Editing a nanobody against an HPr domain-containing protein

The target is an HPr domain-containing protein from Robinsoniella.

Target sequence: MVNYTIKLKSFEDIYEFVKKCNQLDCDADLICGRATVDAKSLLGVFSLDINRSLKLAINTNNPFLAERIMEPYIAA

Starting nanobody, numbered sequentially along its chain: EVQLVESGGGVVQPGGSLRLSCVASRIGYRLLLTAWYRQTPGNQRDWLATIVVNGKQWYADSVKGRFTVSRDNAKNTVYLQMNSLRPEDTALYYCRDLLDDYWGQGTLVTVSS

The predicted pose of the binder on its target:
């Protein structure tokens, strides 16, 4: 299980982020405050208040691949 | 199979307003995540706005402040209110169901003096 702080700024970011999450062969959750949604769900992710801090939790055996895929969204 | 049906397009002078509507062809098909796009000849479809069934709204910078997306849950209808229309808003306007990737055939908006 790895966690990232991520930033999504626009509709395109969200749409591509969910598409990238669907490339993962494992579970991934996006956490905003007390809300948790499936990071692979467009409806779930679009329902969040993305102006708040977002945490992506990925249940992976390959954290290097997960980081490579998610790099564009990881907050510096 | 579901098709979306747009309506409310027409000819309007610059500065005018129109309200577009989007419904699903199948009774009982719920519109949960709906987006509006527009297309001019020779170009790709441009995203304008998205509305979630919970009321959350998203806008492209090009239309923010002029266009408003909304929904009427009882009528299962999504709207695009377009104000302060400009000639560059002339396009074919589509609604799209983002969950199942259904599109309408489009409604034409012409802004011309």
């Amino acid at each position: 299980m790895v966690n990232y702080t991520i930033k999504l700024k626009s509709f395109e970011d969200i749409y591509e982020f969910v598409k990238k999450c669907n490339q993962l062969d494992c579970d991934a959750d996006l956490i905003c405050g007390r809300a948790t949604v499936d990071a692979k769900s467009l409806l779930g992710v679009f329902s969040l208040d993305i102006n708040r801090s977002l945490k992506l939790a990925i249940n992976t055996n390959n954290p290097f691949l997960a980081e490579r895929i998610m790099e564009p969204y990881i907050a510096a | 199979e579901v098709q979306l049906v747009e309506s409310g397009g027409g000819v309007v002078q610059p500065g005018g307003s129109l309200r577009l509507s989007c419904v699903a062809s199948r009774i009982g098909y719920r519109l949960l995540l709906t987006a509006w796009y527009r297309q001019t000849p020779g170009n790709q479809r441009d995203w304008l706005a998205t509305i979630v069934v919970n009321g959350k709204q998203w806008y492209a910078d090009s239309v923010k402040g002029r266009f408003t997306v909304s929904r009427d849950n009882a009528k299962n209808t999504v709207y695009l209110q377009m104000n302060s229309l400009r000639p560059e808003d002339t396009a074919l306007y589509y609604c799209r169901d983002l969950l199942d990737d259904y599109w309408g055939q489009g409604t034409l908006v012409t802004v011309s003096s």

All structures and binding effects described here come from computation, and none has been measured.

1. Q: I only have budget for mutants predicted to improve binding. Does Asn54Tyr with Leu99Asn qualify? A: It doesn't; predicted binding is about flat, so the starting design remains the reference. Binder position 54, in CDR2, only grazes the target's Ser47 as either Asn or Tyr. In CDR3, Leu99 rests against the target's Leu43, which the polar Asn99 merely brushes. That greasy contact seems to be worth little.

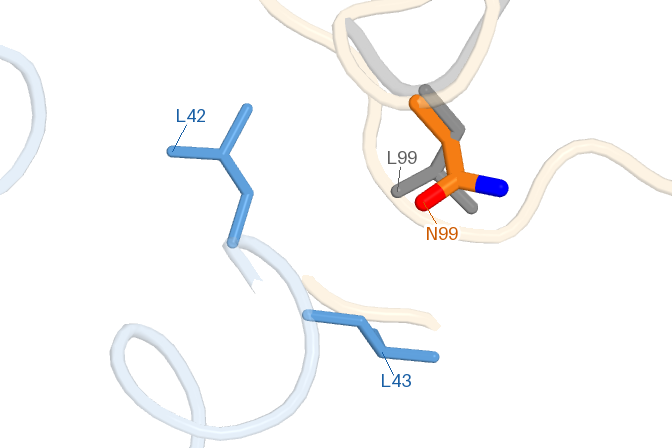
Leu99Asn near the target's Leu42 and Leu43, with the old side chain gray, the new one orange and target residues blue. Here and below, any dashes link polar atoms that lie close in one sampled model; the description keeps to bonds found in a majority of the models.

2. Q: Good or bad for predicted binding: Leu33Val with Arg96Asp? A: Bad. In the reference, Leu33 of CDR1 nestles against the target's Leu42, Leu43 and Phe46, while Arg96 of CDR3 hydrogen-bonds to the target's Tyr15. The mutant cannot be placed reliably on the target. Both replacements are shorter and may fall short of their partners, and Asp also reverses the charge.

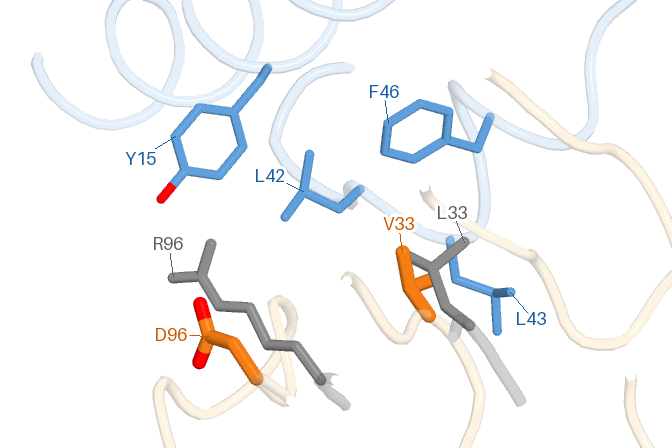
Leu33Val and Arg96Asp with the target's Tyr15, Leu42, Leu43 and Phe46.

3. Q: Might the mutant with Leu32Ile and Leu98Ile be expected to bind more poorly? A: Yes, poorer binding is expected, and no dependable model of the complex emerges. The reference sets Leu32 of CDR1 against the target's Leu43 and Leu98 of CDR3 against its Phe11. Ile is just as greasy but branches closer to the backbone, so shape is the likely problem at one or both sites.

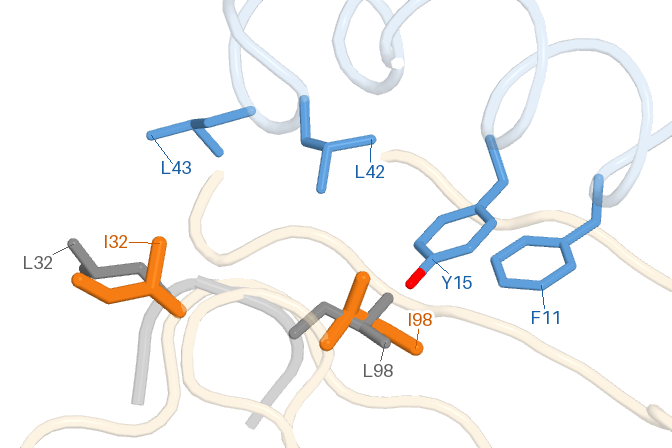
Leu98Ile and Leu32Ile with the target's Phe11, Tyr15, Leu42 and Leu43.

4. Q: Were the binder to carry Leu32Ile and Leu33Ile, how would it fare in the predictions? A: Likely worse than the reference. Both leucines touch the target's Leu43, and Leu33 also reaches its Leu42 and Phe46. With Ile at both sites, the binding position becomes uncertain. Early branching may fit this helical surface poorly, though either edit could be responsible.

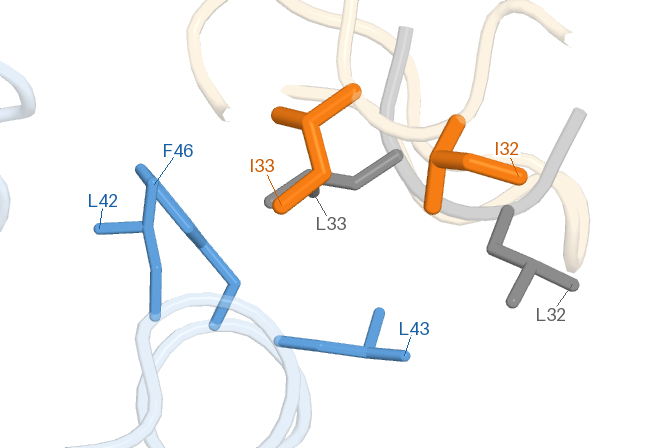
Leu33Ile and Leu32Ile beside the target's Leu42, Leu43 and Phe46.

5. Q: How do Val52Trp and Leu99Pro change predicted binding? A: They erode it. The reference has Val52 of CDR2 against the target's Phe46 and Leu99 against its Leu43, while the mutant has no trustworthy placement. The large Trp ring might crowd a space that suits Val, and Pro constrains the backbone, but this pair cannot separate those effects.

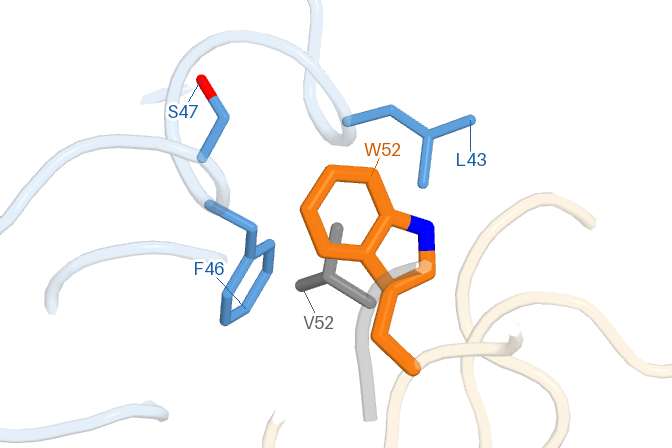
Val52Trp near the target's Leu43, Phe46 and Ser47.

6. Q: My budget covers only predicted improvements. Does Leu98Tyr with Leu99Val qualify? A: It doesn't; predicted binding goes down, and the mutant's fit is unresolved. These leucines meet the target's Phe11 and Leu43, respectively. Since position 99 tolerated Asn in mutant 1, the bulkier, more polar Tyr98 is the likelier cause.

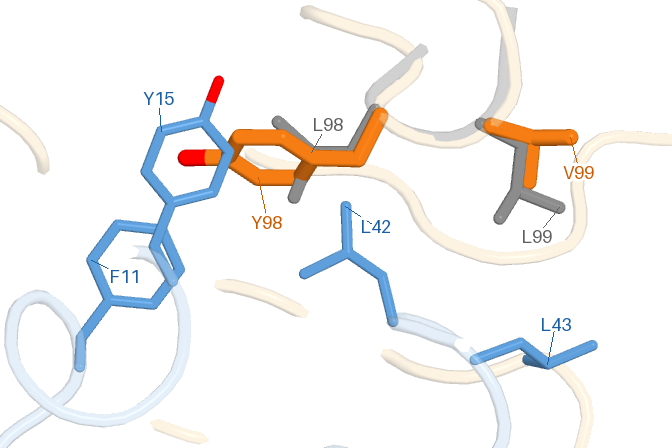
Leu98Tyr and Leu99Val with the target's Phe11, Tyr15, Leu42 and Leu43.

7. Q: Are Lys56Asn and Trp58Met good or bad for predicted binding? A: Good, and this mutant becomes the reference. Both edits lie in CDR2. Lys56 only skimmed the target's Phe46 and Leu48, whereas Asn56 hydrogen-bonds to the target backbone at Phe46, Ser47 and Leu48. Trp58 covered the target's Ile14, Phe46 and Ile50; the flexible Met58 keeps Ile14 and Phe46, gives up Ile50 and adds Ser10 and Phe11. Nearby, the binder's Thr50 now reaches the target's Phe46, and its Asn54 bonds to the target's Ser47 backbone. A compact amide and a pliable chain together seem to let the loop seat more closely.

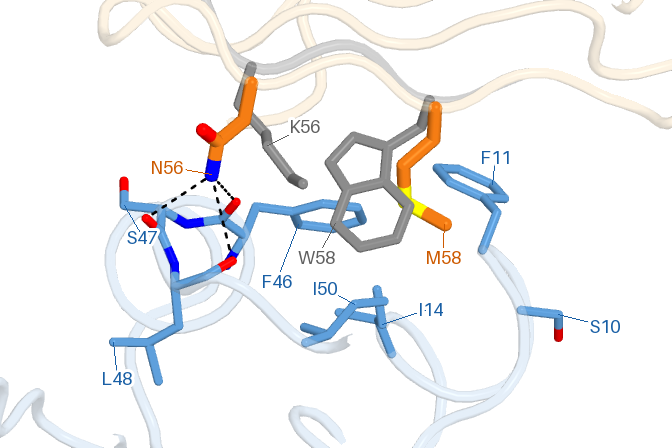
Trp58Met and Lys56Asn among the target's Ser10, Phe11, Ile14, Phe46, Ser47, Leu48 and Ile50.

8. Q: Should we expect poorer binding from Asn54Gln with Leu98Met? A: Yes, predicted binding is much poorer, with no reliable arrangement of the two proteins. Asn54 now lies against the target's Ser47 and bonds to its backbone, so the longer Gln may misplace the amide. In mutant 1, where this position accepted Tyr, that bond was absent. Met98 may also match the target's Phe11 less well than Leu does.

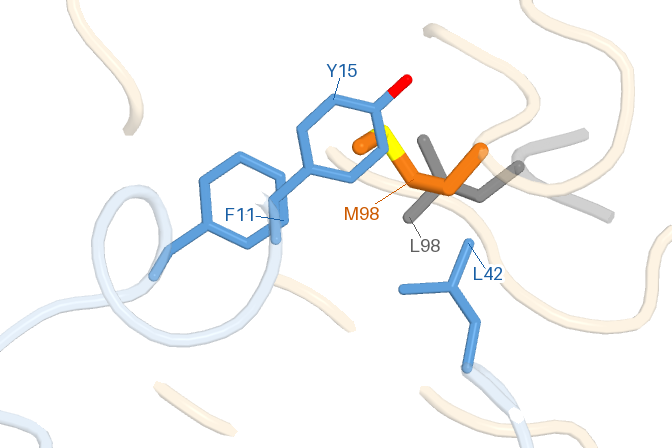
Leu98Met near the target's Phe11, Tyr15 and Leu42.

9. Q: How would a binder carrying Asn56Leu and Met58Trp be predicted to fare? A: Likely far worse than the reference, and its placement is doubtful. Leu resembles Asn in size, but its side chain cannot hydrogen-bond to the target backbone from Phe46 to Leu48. Trp also restores a rigid ring where Met fits against the target's Ser10, Phe11, Ile14 and Phe46. Both features of mutant 7 are removed together.

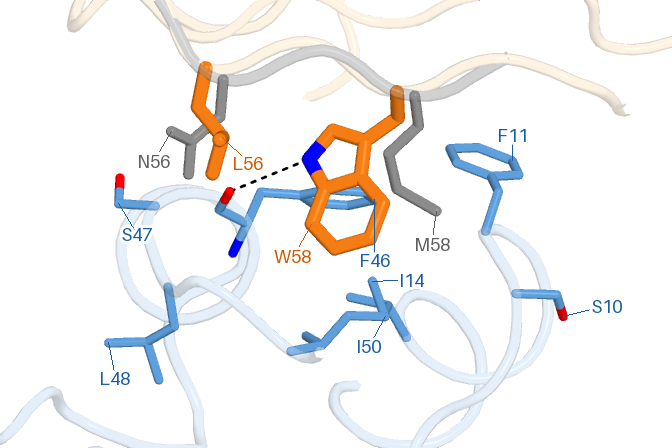
Met58Trp and Asn56Leu with the target's Ser10, Phe11, Ile14, Phe46, Ser47 and Leu48.

10. Q: Briefly, what do Leu32Asp and Asp100Gly do to predicted binding? A: They boost it, and both are carried into the new reference. Asp32 touches the target's Leu43 just as Leu32 did, so this site need not be greasy. Binder position 100, in CDR3, has no lasting target contact as Asp or Gly. The contacts do not explain the gain.

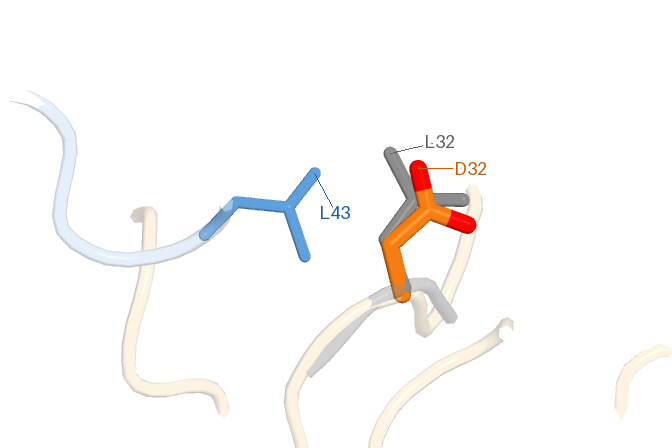
Leu32Asp beside the target's Leu43.

11. Q: I can only afford mutants predicted to bind better. Does Thr50Met with Leu99Pro qualify? A: It qualifies; predicted binding goes up, and this becomes the reference. The binder's Met50, in CDR2, touches the target's Phe11 and Phe46 as Thr did, but its longer, nonpolar chain may fill the space by those rings better. Pro99 gives up the contact with the target's Leu43 and might stiffen CDR3. Either edit could drive the gain, and Pro's acceptance here casts suspicion on Trp52 in mutant 5.

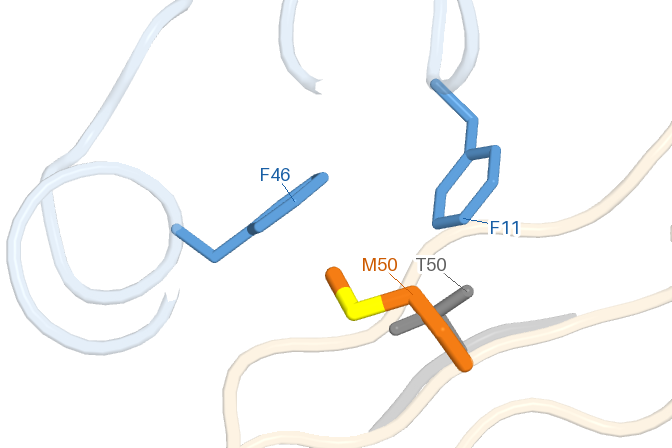
Thr50Met with the target's Phe11 and Phe46.

12. Q: Good or bad for modelled binding: Asp32Leu with Met58Phe? A: Very bad. Binder position 32 touches the target's Leu43 either way. In this reference, Met58 spans the target's Ser10, Phe11, Ile14, Phe46 and Ile50, but Phe58 loses Ser10 and Phe11. The binder's Asn54 also stops resting on the target's Ser47, and its Arg96 loses the bond to Tyr15. The stiff ring may shift the whole binder, though losing Asp32 could contribute.

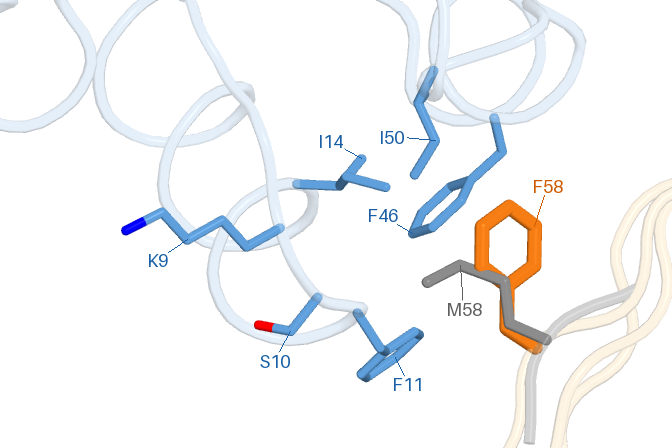
Met58Phe among the target's Lys9, Ser10, Phe11, Ile14, Phe46 and Ile50.

13. Q: Might Met50Thr with Asn54Asp be expected to weaken binding? A: Yes, far weaker binding is expected. The binder's Thr50 keeps the target's Phe46 but loses Phe11. Asp54 makes no steady contact, and the binder's Val52 loses a contact it had gained with the target's Ser47. Unlike Asn, a charged Asp side chain cannot donate a hydrogen bond, which could explain the lost link to the Ser47 backbone.

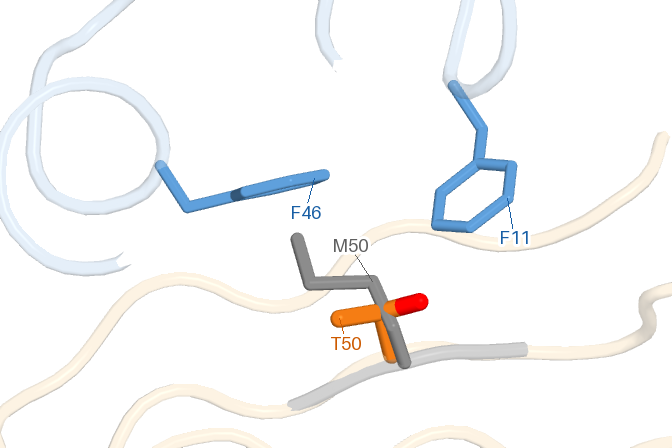
Met50Thr with the target's Phe11 and Phe46.

14. Q: Were the binder to carry Leu33Val and Met58Tyr, what would the predictions say? A: It would likely fare far worse than the reference, and no convincing complex is found. Val may be too short for the patch formed by the target's Leu42, Leu43 and Phe46. Tyr again puts a ring where Met adapts to the surface around the target's Phe11 and Ile14. Both ideas fit earlier mutants, but neither is isolated here.

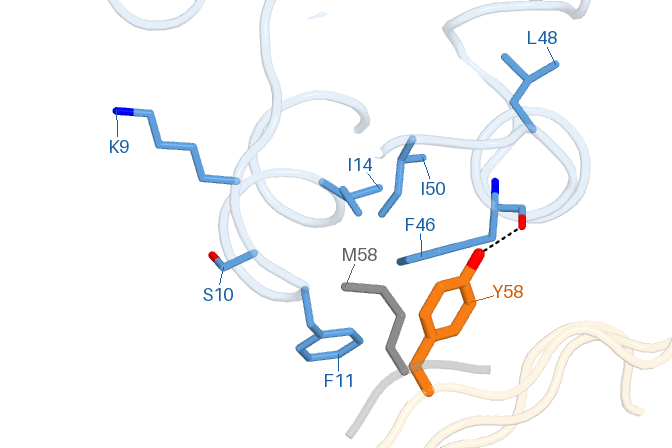
Met58Tyr near the target's Ser10, Phe11, Ile14, Phe46, Leu48 and Ile50.

15. Q: In short, how do Asn56Asp and Arg96Glu alter predicted binding? A: They erode it severely, leaving the binding position uncertain. Asn56 bonds to the target backbone from Phe46 to Leu48, and Arg96 to the target's Tyr15. Each edit replaces a hydrogen-bond donor with a negative group, and at position 56 that group would probably face backbone oxygens unfavorably.

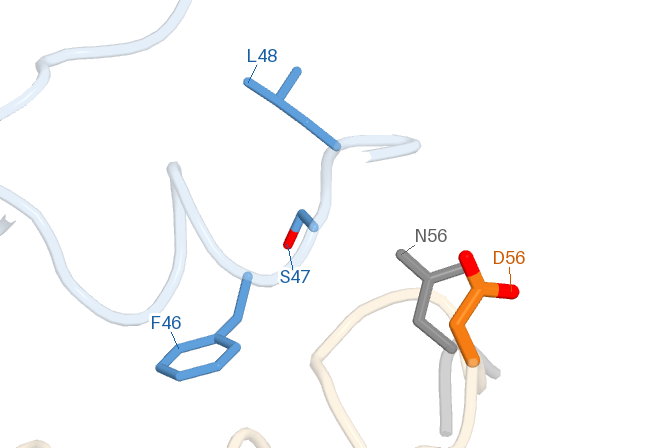
Asn56Asp, laid onto the reference's pose, with the target's Phe46, Ser47 and Leu48.

16. Q: With funds only for predicted gains, does Met50Thr with Asn56Lys qualify? A: It doesn't; predicted binding goes down. This time the binder's Thr50 keeps the target's Phe11 and loses Phe46. Lys56 still bonds to the target's Leu48 backbone but not to Phe46 or Ser47, and the binder's Asn54 no longer leans on Ser47. Lys can donate hydrogen bonds, yet it seems too long to reproduce Asn's network.

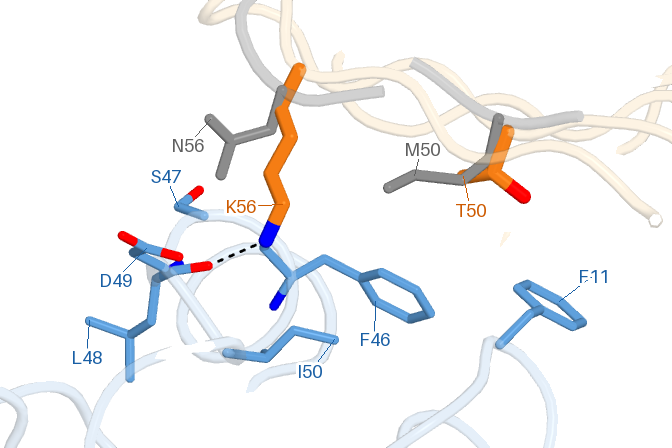
Asn56Lys and Met50Thr with the target's Phe11, Phe46, Ser47 and Leu48.

17. Q: Is Leu33Gln with Asn54Met good or bad for predicted binding? A: Very bad, and the mutant cannot be positioned with any certainty. Gln brings a polar amide to the target's greasy Leu42, Leu43 and Phe46, while Met removes the amide beside the target's Ser47 backbone. Each site plausibly receives the chemistry that the other needs.

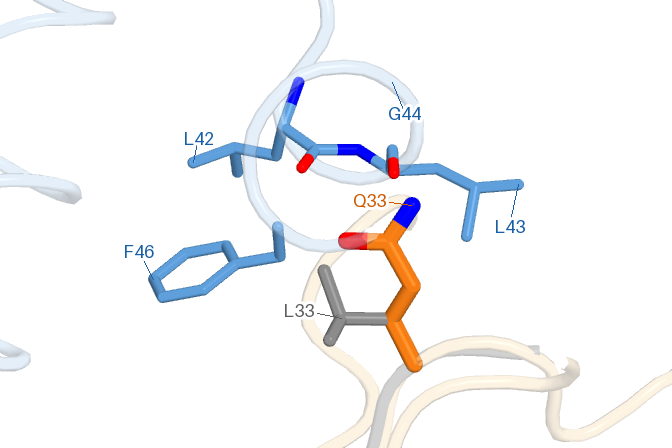
Leu33Gln, laid onto the reference's pose, with the target's Leu42, Leu43, Gly44 and Phe46.

18. Q: Would Val52Gly with Leu98Ile be expected to bind more poorly? A: Yes, much poorer binding is expected, and no dependable fit emerges. Gly removes the side chain that rests on the target's Phe46 and Ser47, and may loosen CDR2. Ile98 changes the shape presented to the target's Phe11, as in mutant 3. Either could account for the loss.

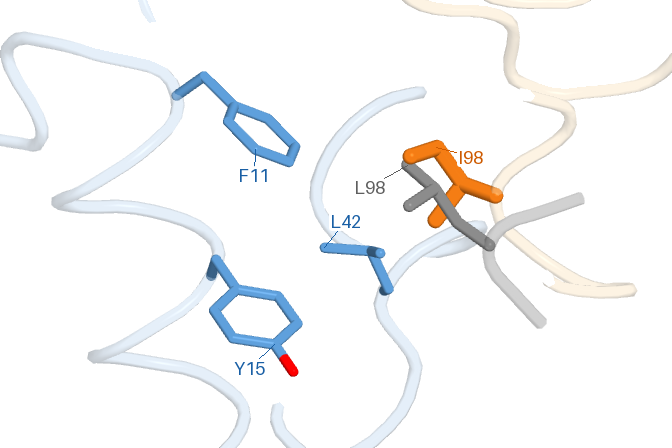
Leu98Ile near the target's Phe11, Tyr15 and Leu42.

The best design overall is mutant 11, which carries Leu32Asp, Thr50Met, Lys56Asn, Trp58Met, Leu99Pro and Asp100Gly. Its interface is modelled with confidence, and it is predicted to bind far better than the starting nanobody.

Final sequence: EVQLVESGGGVVQPGGSLRLSCVASRIGYRLDLTAWYRQTPGNQRDWLAMIVVNGNQMYADSVKGRFTVSRDNAKNTVYLQMNSLRPEDTALYYCRDLPGDYWGQGTLVTVSS

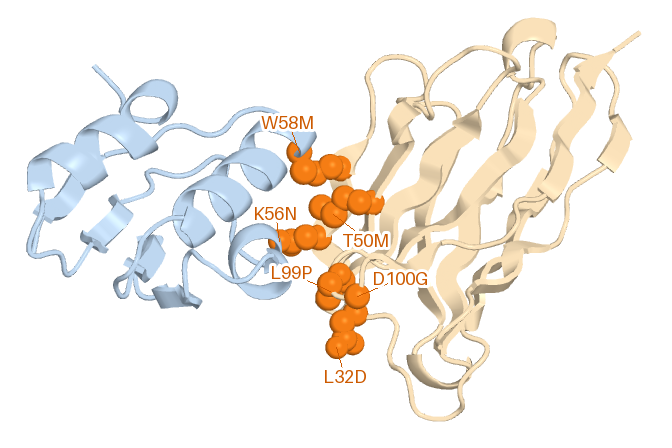
The final complex, with the target pale blue, the binder pale orange and side chains that differ from the start as orange spheres.

What does this target want from a binder? Every mutant pairs two edits, so preferences at single positions are inferences. The predictions favor well-fitted nonpolar side chains over the target's helical patch of Phe11, Ile14, Leu42, Leu43 and Phe46. On the binder, that means Leu at 33 and 98, compact Val at 52, and flexible Met at 50 and 58. The binder's framework Trp47 also meets Phe11 but was never varied.

Beside that patch, the predictions favor hydrogen-bond donors of the right length: the binder's Asn54 and Asn56 for the target backbone from Phe46 to Leu48, and its Arg96 for the target's Tyr15. Binder positions 32, 99 and 100 need not be greasy, and the best design has Asp, Pro and Gly there.

The predictions discourage rings in place of Met58, acidic residues at binder positions 54, 56 and 96, and much larger or smaller residues at 52. Even mild replacements for the binder's Leu33 and Leu98 appear only in mutants with poorer predicted binding, so shape seems to matter here as much as greasiness.